# Side-chain replacements in a minibinder against a regulatory protein

The target is a regulatory protein, possibly a single domain of it.

Target sequence: MQSIPVDTARLGTMTCIVAPEVRLANRETGEVRTTREGVPVYTVGVAVRQEGRRASIIEVSVNGEPAGITEGTRVTLTGLVAFSWAMGDRHGLSFRAESITPAPTAPAATPAGRKGAEA

Starting binder sequence: SDEEDEELLEEILEELEEEGVSLEDVAMSMELLRLFIKYAKSFGFTPEEIKKIIKEFVKTVNENYKETGEIFSDDDLQDIIEQFVDEVKEEEN

Predicted starting complex, target first:
Amino acid sequence: MQSIPVDTARLGTMTCIVAPEVRLANRETGEVRTTREGVPVYTVGVAVRQEGRRASIIEVSVNGEPAGITEGTRVTLTGLVAFSWAMGDRHGLSFRAESITPAPTAPAATPAGRKGAEA
Amino acid sequence: SDEEDEELLEEILEELEEEGVSLEDVAMSMELLRLFIKYAKSFGFTPEEIKKIIKEFVKTVNENYKETGEIFSDDDLQDIIEQFVDEVKEEEN
Repeated sequence: MQSIPVDTARLGTMTCIVAPEVRLANRETGEVRTTREGVPVYTVGVAVRQEGRRASIIEVSVNGEPAGITEGTRVTLTGLVAFSWAMGDRHGLSFRAESITPAPTAPAATPAGRKGAEA
Repeated sequence: SDEEDEELLEEILEELEEEGVSLEDVAMSMELLRLFIKYAKSFGFTPEEIKKIIKEFVKTVNENYKETGEIFSDDDLQDIIEQFVDEVKEEEN
């Protein structure tokens, strides 16, 4: 079993394409999947695109509800790890992040770099 | 019910001990096994099927520990359990 840290600075643009959803431990009762400390686990569908390259889609798990994330939101993944497991003849891959936050953008309140051609 | 889940858990543990497998030496909690039962029941597996699924998983985790020395966190095991149950259900289709 290997947990492989991912260098997100080299992944390019990351965009939410599936809004955060809580995982259910029991679909009949609605019981929510939680960590040992009782924190709900969420997943977010993320498109990863390097300029000029094919987009990849990953599902990223995070402990606790990510704030400010909707479909189309650019995101920053902090502490991204790829968890690869294989046992017997079965195997899987999952992605986890310590946090998923909206990506910072240039402040809209500072249009000093704006040129008059737009006007 | 919770009572039915506990009876099933007791049966699973008895059968594992008869086969020489002890959960005491593996980082797998009784609470995680109870979640496993509930998750598998939500897919419509019968108690007999759930016993087979959980016993296979426990033996696999124990073998992996013997071979690698790695102990999975509860978070890791929950992810693995979900994928394991999903794959078993798809194989029955």

All structures and binding effects here are model predictions, and experiments might show something different.

## Variant 1

Problem: In the starting binder, the first reference, E70 hydrogen-bonds to the backbone of target M1, and E82 forms salt bridges with target R23 and R33. Is predicted binding lost with E70I+E82Q?

Solution: Yes, predicted binding declines. No reliable bound arrangement emerges. Neutral glutamine cannot form salt bridges, a plausible cost, although either replacement could be responsible.

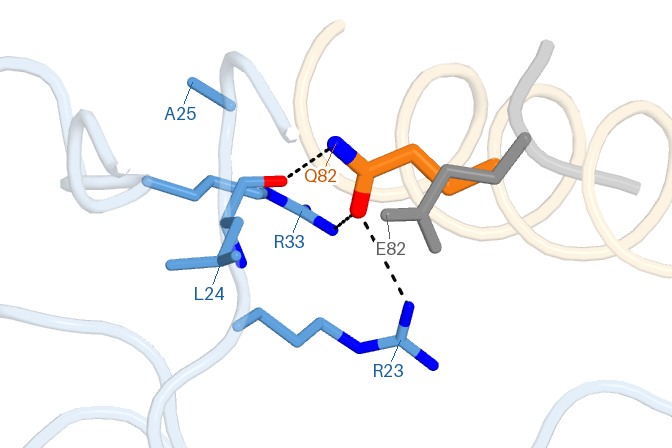
Binder E82Q near target R23 and R33, with the old side chain gray, the new one orange and target residues blue. These views use one predicted model apiece and draw its polar contacts as dashes; only those that persist from model to model count as bonds in the text.

## Variant 2

Problem: Binder L35 grazes target A25, E70 touches target M1, and D79 pairs with target R23 and R96. How does L35T+E70R+D79Y fare against the reference?

Solution: It is predicted to fare worse, with uncertain docking. Removing negative charges and adding a positive one may suit this arginine-rich site poorly.

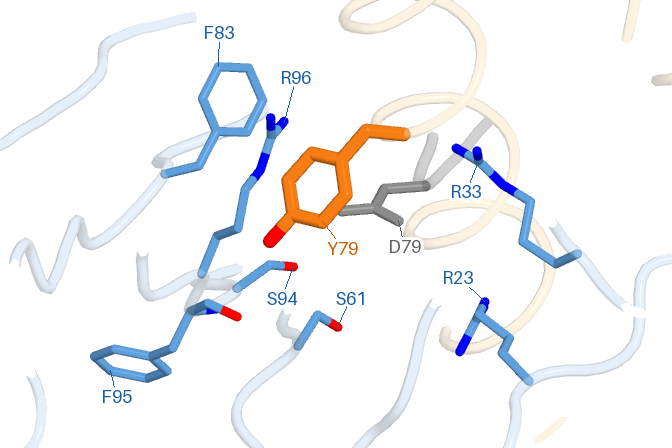
Binder D79Y near target R23, R33 and R96.

## Variant 3

Problem: On binder helix 4, D74 pairs with target R36, while D76 lies against target F83 and pairs with target R96. Does D74E+D76V sacrifice predicted binding strength?

Solution: No, predicted strength improves greatly, and this becomes the reference. E74 keeps its salt bridge, and V76 retains only the F83 contact. Binder E56 and N64 gain hydrogen bonds to the target backbone, while D79 and I80 lose some contacts. Nonpolar valine may suit the aromatic ring better than aspartate, but glutamate's longer reach could also help.

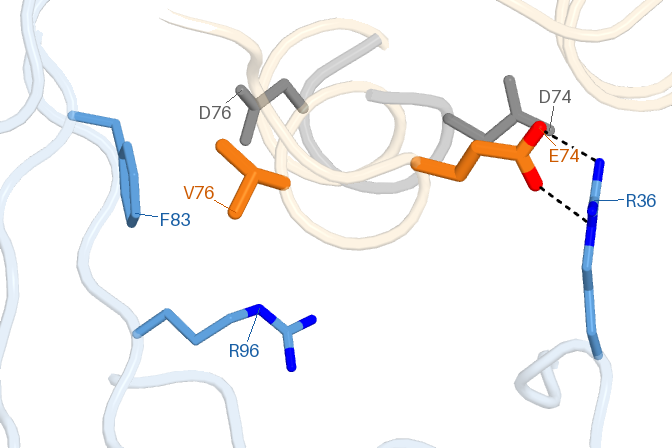
Binder D74E+D76V near target R36, F83 and R96.

## Variant 4

Problem: V61, on binder helix 3, rests against target M1. Does V61A undermine what the reference does well?

Solution: Yes, it undermines predicted binding. A61 makes no lasting target contact, and binder I80 also loses touch with target M1. Alanine is probably too short to support the nonpolar packing around that methionine.

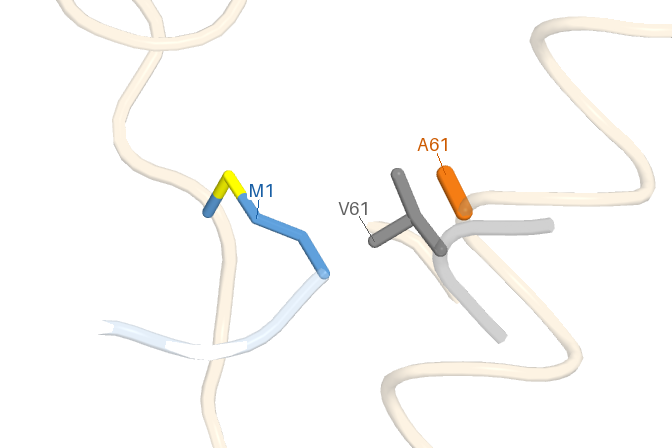
Binder V61A near target M1.

## Variant 5

Problem: Binder I53 has no regular target partner, Q78 leans on target R33, and E91 pairs with target R90. Would you expect I53E+Q78L+E91K to loosen the binder's hold?

Solution: Yes, the modelled hold loosens sharply, leaving no dependable placement. K91 may repel target R90, and a charge at position 53 may disturb the binder's own packing.

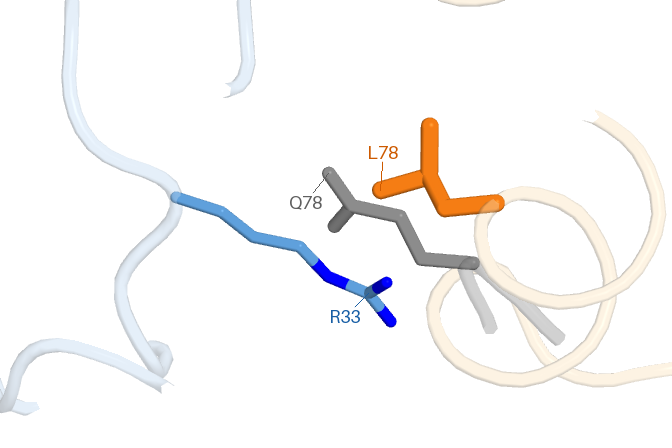
Binder Q78L near target R33.

## Variant 6

Problem: Binder V61 touches target M1, E70 hydrogen-bonds to target S3, and Q83 to target W85, S94 and the L93 backbone. Is predicted binding lost with V61L+E70D+Q83R?

Solution: Yes, predicted binding declines steeply, and new contacts cannot be assigned. Long, charged arginine may not fit glutamine's hydrogen-bond network, though its effect is not isolated.

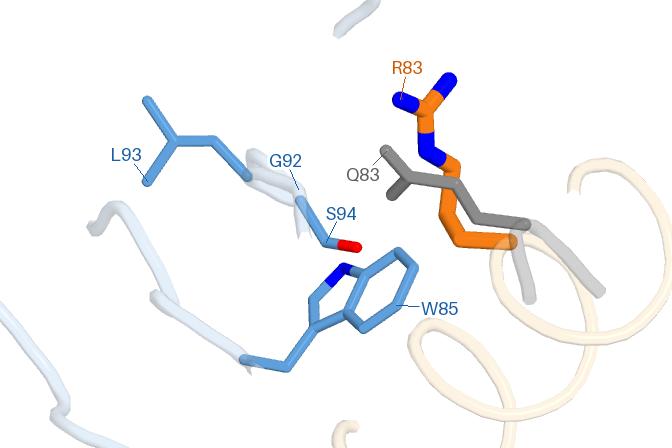
Binder Q83R near target W85, L93 and S94.

## Variant 7

Problem: Binder Y39 and F43 touch target A25 and R27 respectively, while D75 hydrogen-bonds to target N63 and, through its backbone, target R33. How does Y39H+F43I+D75P compare with the reference?

Solution: It fares far worse in the prediction. H39 and I43 disengage, P75 keeps only the R33 bond, and binder Q83 loses its bond to target S94. These losses probably outweigh a restored salt bridge between binder D79 and target R23.

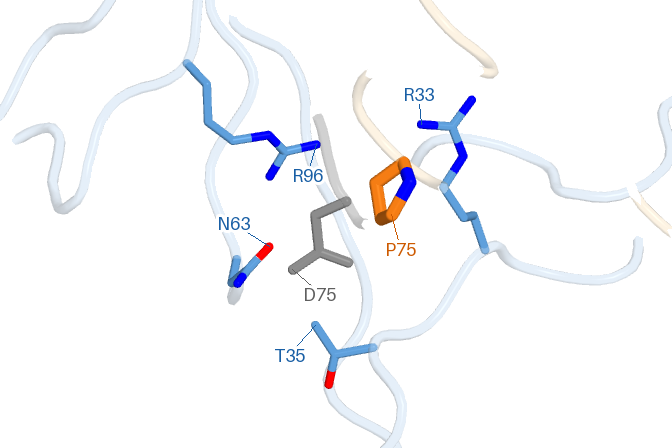
Binder D75P near target R33, T35 and N63.

## Variant 8

Problem: Binder V76 sits against target F83, and Q83 bonds to target W85, L93 and S94. Does V76R+Q83N sacrifice predicted strength?

Solution: Yes, much of the predicted strength is sacrificed. R76 still meets target F83 and bonds to target S3, but N83 retains only target W85. Asparagine seems too short for the whole network, and charge beside F83 may add to the cost.

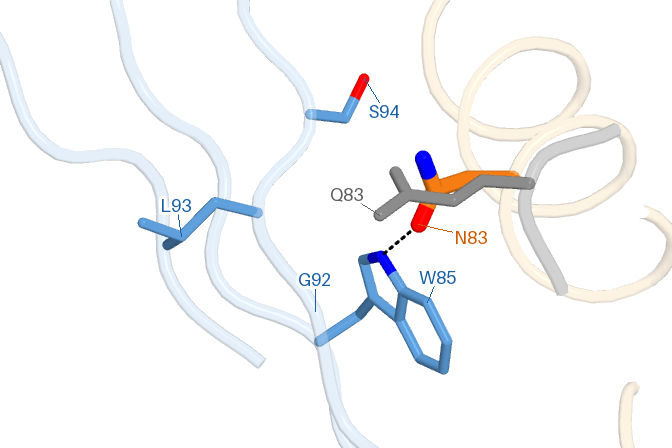
Binder Q83N near target W85, L93 and S94.

## Variant 9

Problem: Binder I53 lacks a lasting target contact, I80 nestles against target M1 and W85, and E82 pairs with target R23 and R33. Does I53A+I80E+E82D undermine the reference?

Solution: Yes, severely in the model, which finds no convincing complex. E80 probably puts charge into a nonpolar patch, while the shorter D82 may struggle to reach the arginines.

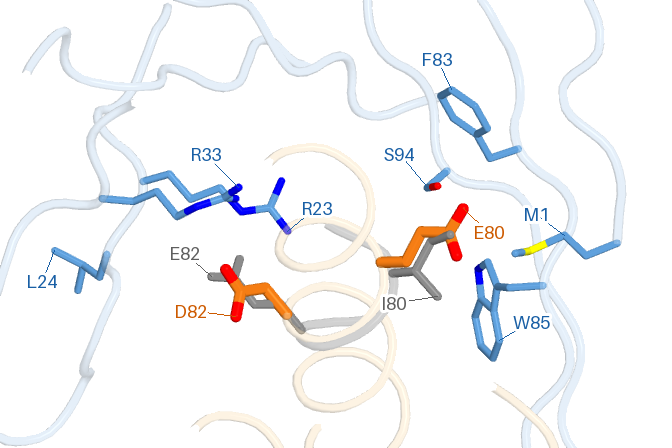
Binder I80E+E82D near target M1, R23, R33 and W85.

## Variant 10

Problem: Binder D79 forms salt bridges with target R33 and R96, and E87 lies against target W85. Would you expect D79T+E87K to loosen the hold?

Solution: Yes, the computed hold loosens. T79 hydrogen-bonds to target R23 and touches target S94, K87 contacts target W85 and H91, and binder D75 pairs with target R96. These contacts may not repay the loss of D79's salt bridges.

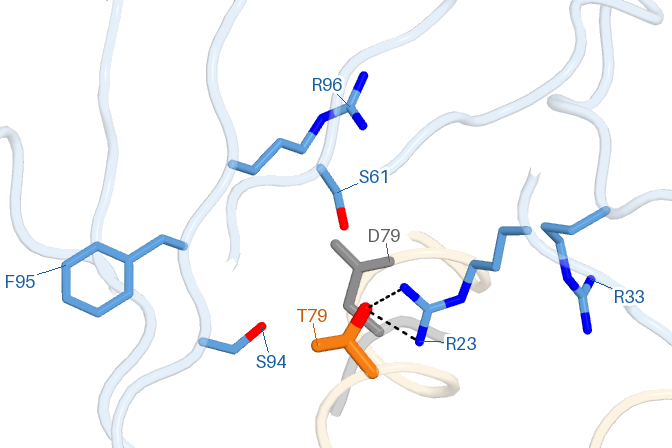
Binder D79T near target R23, R33, S94 and R96.

## Variant 11

Problem: Binder F43 rests on target R27, while N64 touches target M1 and bonds to its backbone. Is predicted binding lost with F43L+N64H?

Solution: No, predicted binding is gained, making this the reference. Both new residues preserve those contacts. Binder D86 gains a salt bridge with target R27, although binder I80 leaves target M1. The added charge pair may explain the gain, but neither replacement can be credited alone.

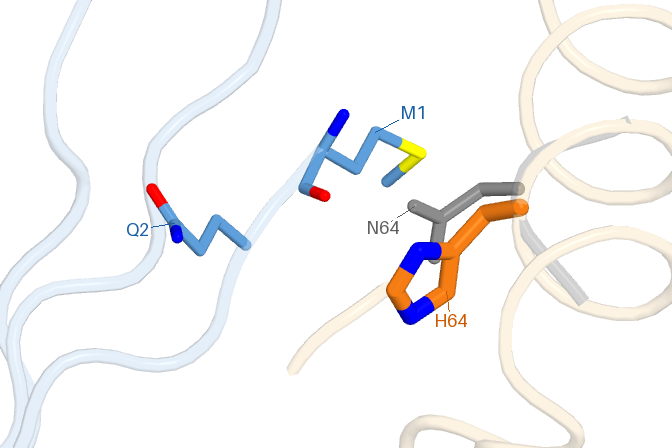
Binder N64H near target M1 and Q2.

## Variant 12

Problem: Binder Q78 lies alongside target R33. How does Q78Y fare against the reference?

Solution: It is predicted to fare about equally and is not kept. Y78 also lies along R33. Binder S29 and I80 gain contacts, while Q83 loses a bond to target S94. The position apparently accepts a ring without benefiting from it.

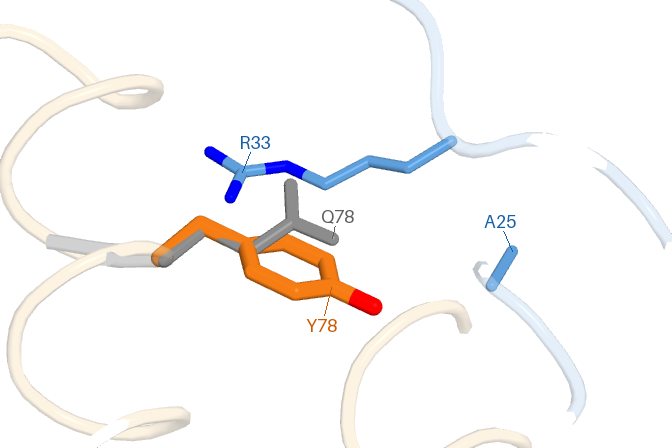
Binder Q78Y near target A25 and R33.

## Variant 13

Problem: Binder V76 contacts target F83, and Q78 contacts target R33. Does V76L+Q78I sacrifice predicted strength?

Solution: Yes, predicted strength falls sharply. Both positions keep their partners, but binder T60 and V61 separate from target M1. Larger leucine or branched isoleucine may shift how helix 4 sits, drawing helix 3 away.

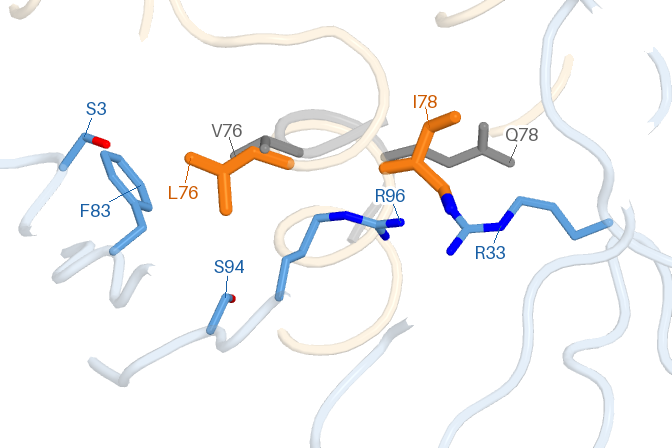
Binder V76L+Q78I near target R33 and F83.

## Variant 14

Problem: Binder K38 pairs with target E31, while loop residue E70 only brushes target S3. Does K38R+E70M undermine the reference?

Solution: No, it keeps pace in the prediction, and the reference stays. R38 preserves the salt bridge, and M70 finds no stable partner. Conserving the charge at 38 and dropping a marginal contact probably changes little.

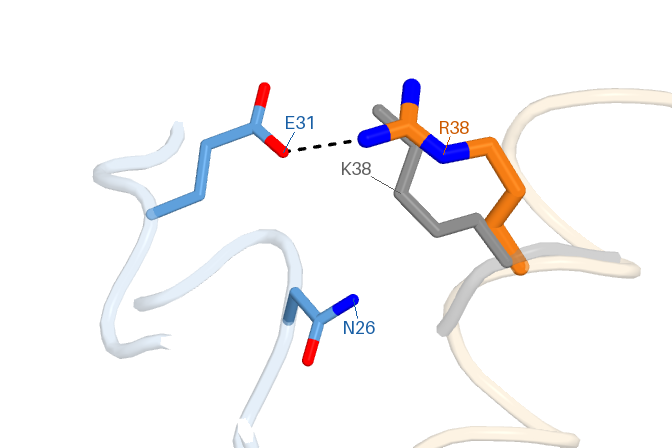
Binder K38R near target N26 and E31.

## Variant 15

Problem: A27 lies in a binder loop with no persistent target contact. Would you expect A27G to loosen the hold?

Solution: No, the predicted hold tightens, and this becomes the reference. G27 has no persistent partner either, so contacts do not explain the gain. Glycine might allow a more comfortable loop shape.

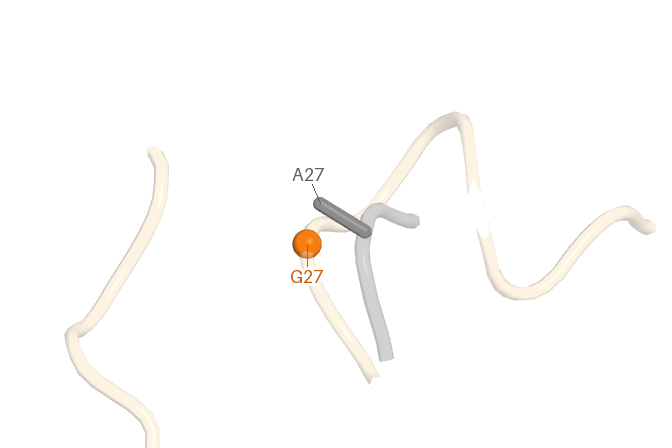
Binder A27G, with no target residue close enough to draw.

## Variant 16

Problem: Binder D5 and A40 have no regular target partners, and L43 leans on target R27. Is predicted binding lost with D5N+A40V+L43Y?

Solution: Yes, predicted binding declines. N5 and V40 remain unengaged, while Y43 adds a hydrogen bond to target R27 and further contacts appear elsewhere. The contacts leave the decline unexplained; crowding within the binder is one possibility.

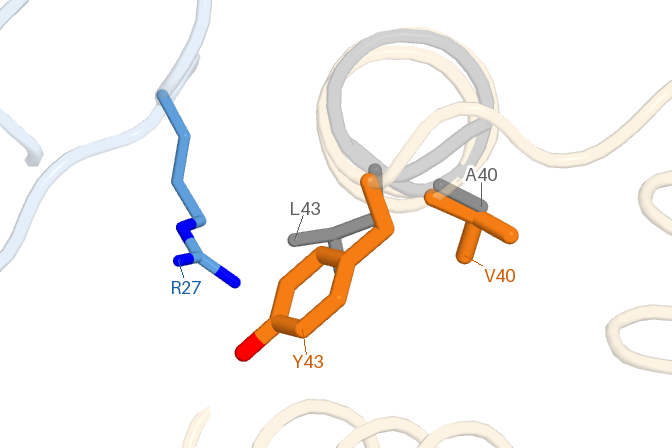
Binder A40V+L43Y with target R27.

## Variant 17

Problem: Binder Y39 touches target A25 and bonds to target R27, I80 rests on target W85, and E90 has no lasting target contact. How does Y39L+I80V+E90R fare against the reference?

Solution: It is predicted to fare better and is kept. V80 meets target M1 and W85, while binder L39 and R90 lack consistent partners. Binder F36 and I53 gain target M87, and T60 bonds to the target M1 backbone, as binder S42 and L43 release target R27. The binder may be trading peripheral contacts for closer nonpolar packing.

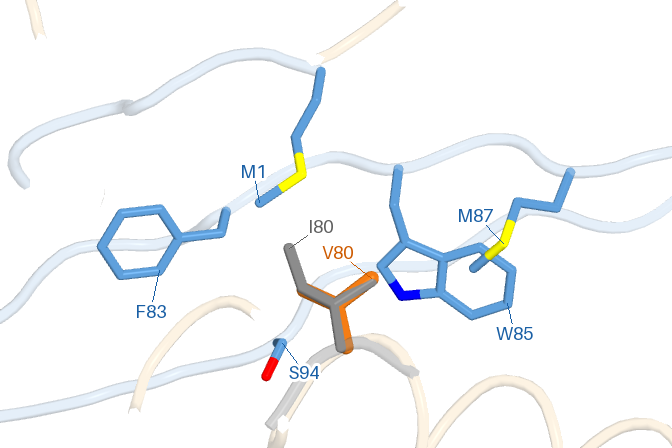
Binder I80V near target M1, W85 and M87.

## The resulting design

The best design carries A27G+Y39L+F43L+N64H+D74E+D76V+I80V+E90R and is predicted to bind far better than the start, with a confidently modelled interface.

Final sequence: SDEEDEELLEEILEELEEEGVSLEDVGMSMELLRLFIKLAKSLGFTPEEIKKIIKEFVKTVNEHYKETGEIFSEDVLQDVIEQFVDEVKREEN

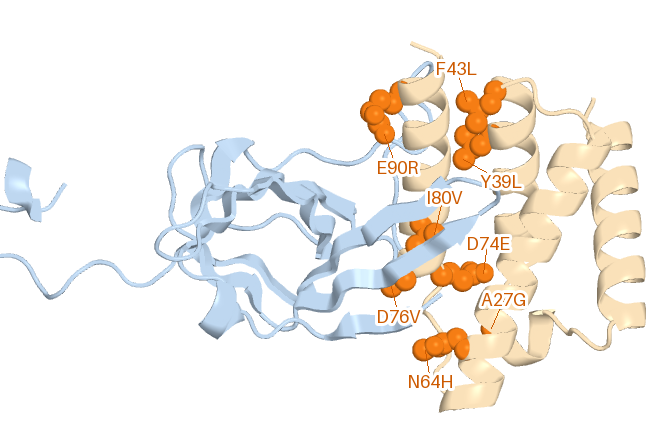
The final complex, with the target pale blue, the binder pale orange and side chains that differ from the start as orange spheres.

## What this target wants

The predictions favor nonpolar packing over target M1, F83, W85 and M87, supplied by binder F36, I53, F57, F72, V76, L77, V80 and F84. Compact valines appear to suit binder positions 76 and 80, and valine is preferred to alanine at 61.

They also favor acids facing the target's arginines: binder E74 for target R36, D79 for target R33 and R96, E82 for target R23 and R33, and E91 for target R90. Binder Q83 appears to have the length to hydrogen-bond with target W85, L93 and S94, while binder D75 bonds to target N63, and binder E56, T60 and H64 to the target backbone. Glycine is favored at binder loop position 27.

The predictions argue against charge at binder positions 76 and 80, extra bulk at 76, replacing Q83, and removing the interface acids. These cautions are inferences from combined replacements. Added contacts alone do not guarantee better predicted binding.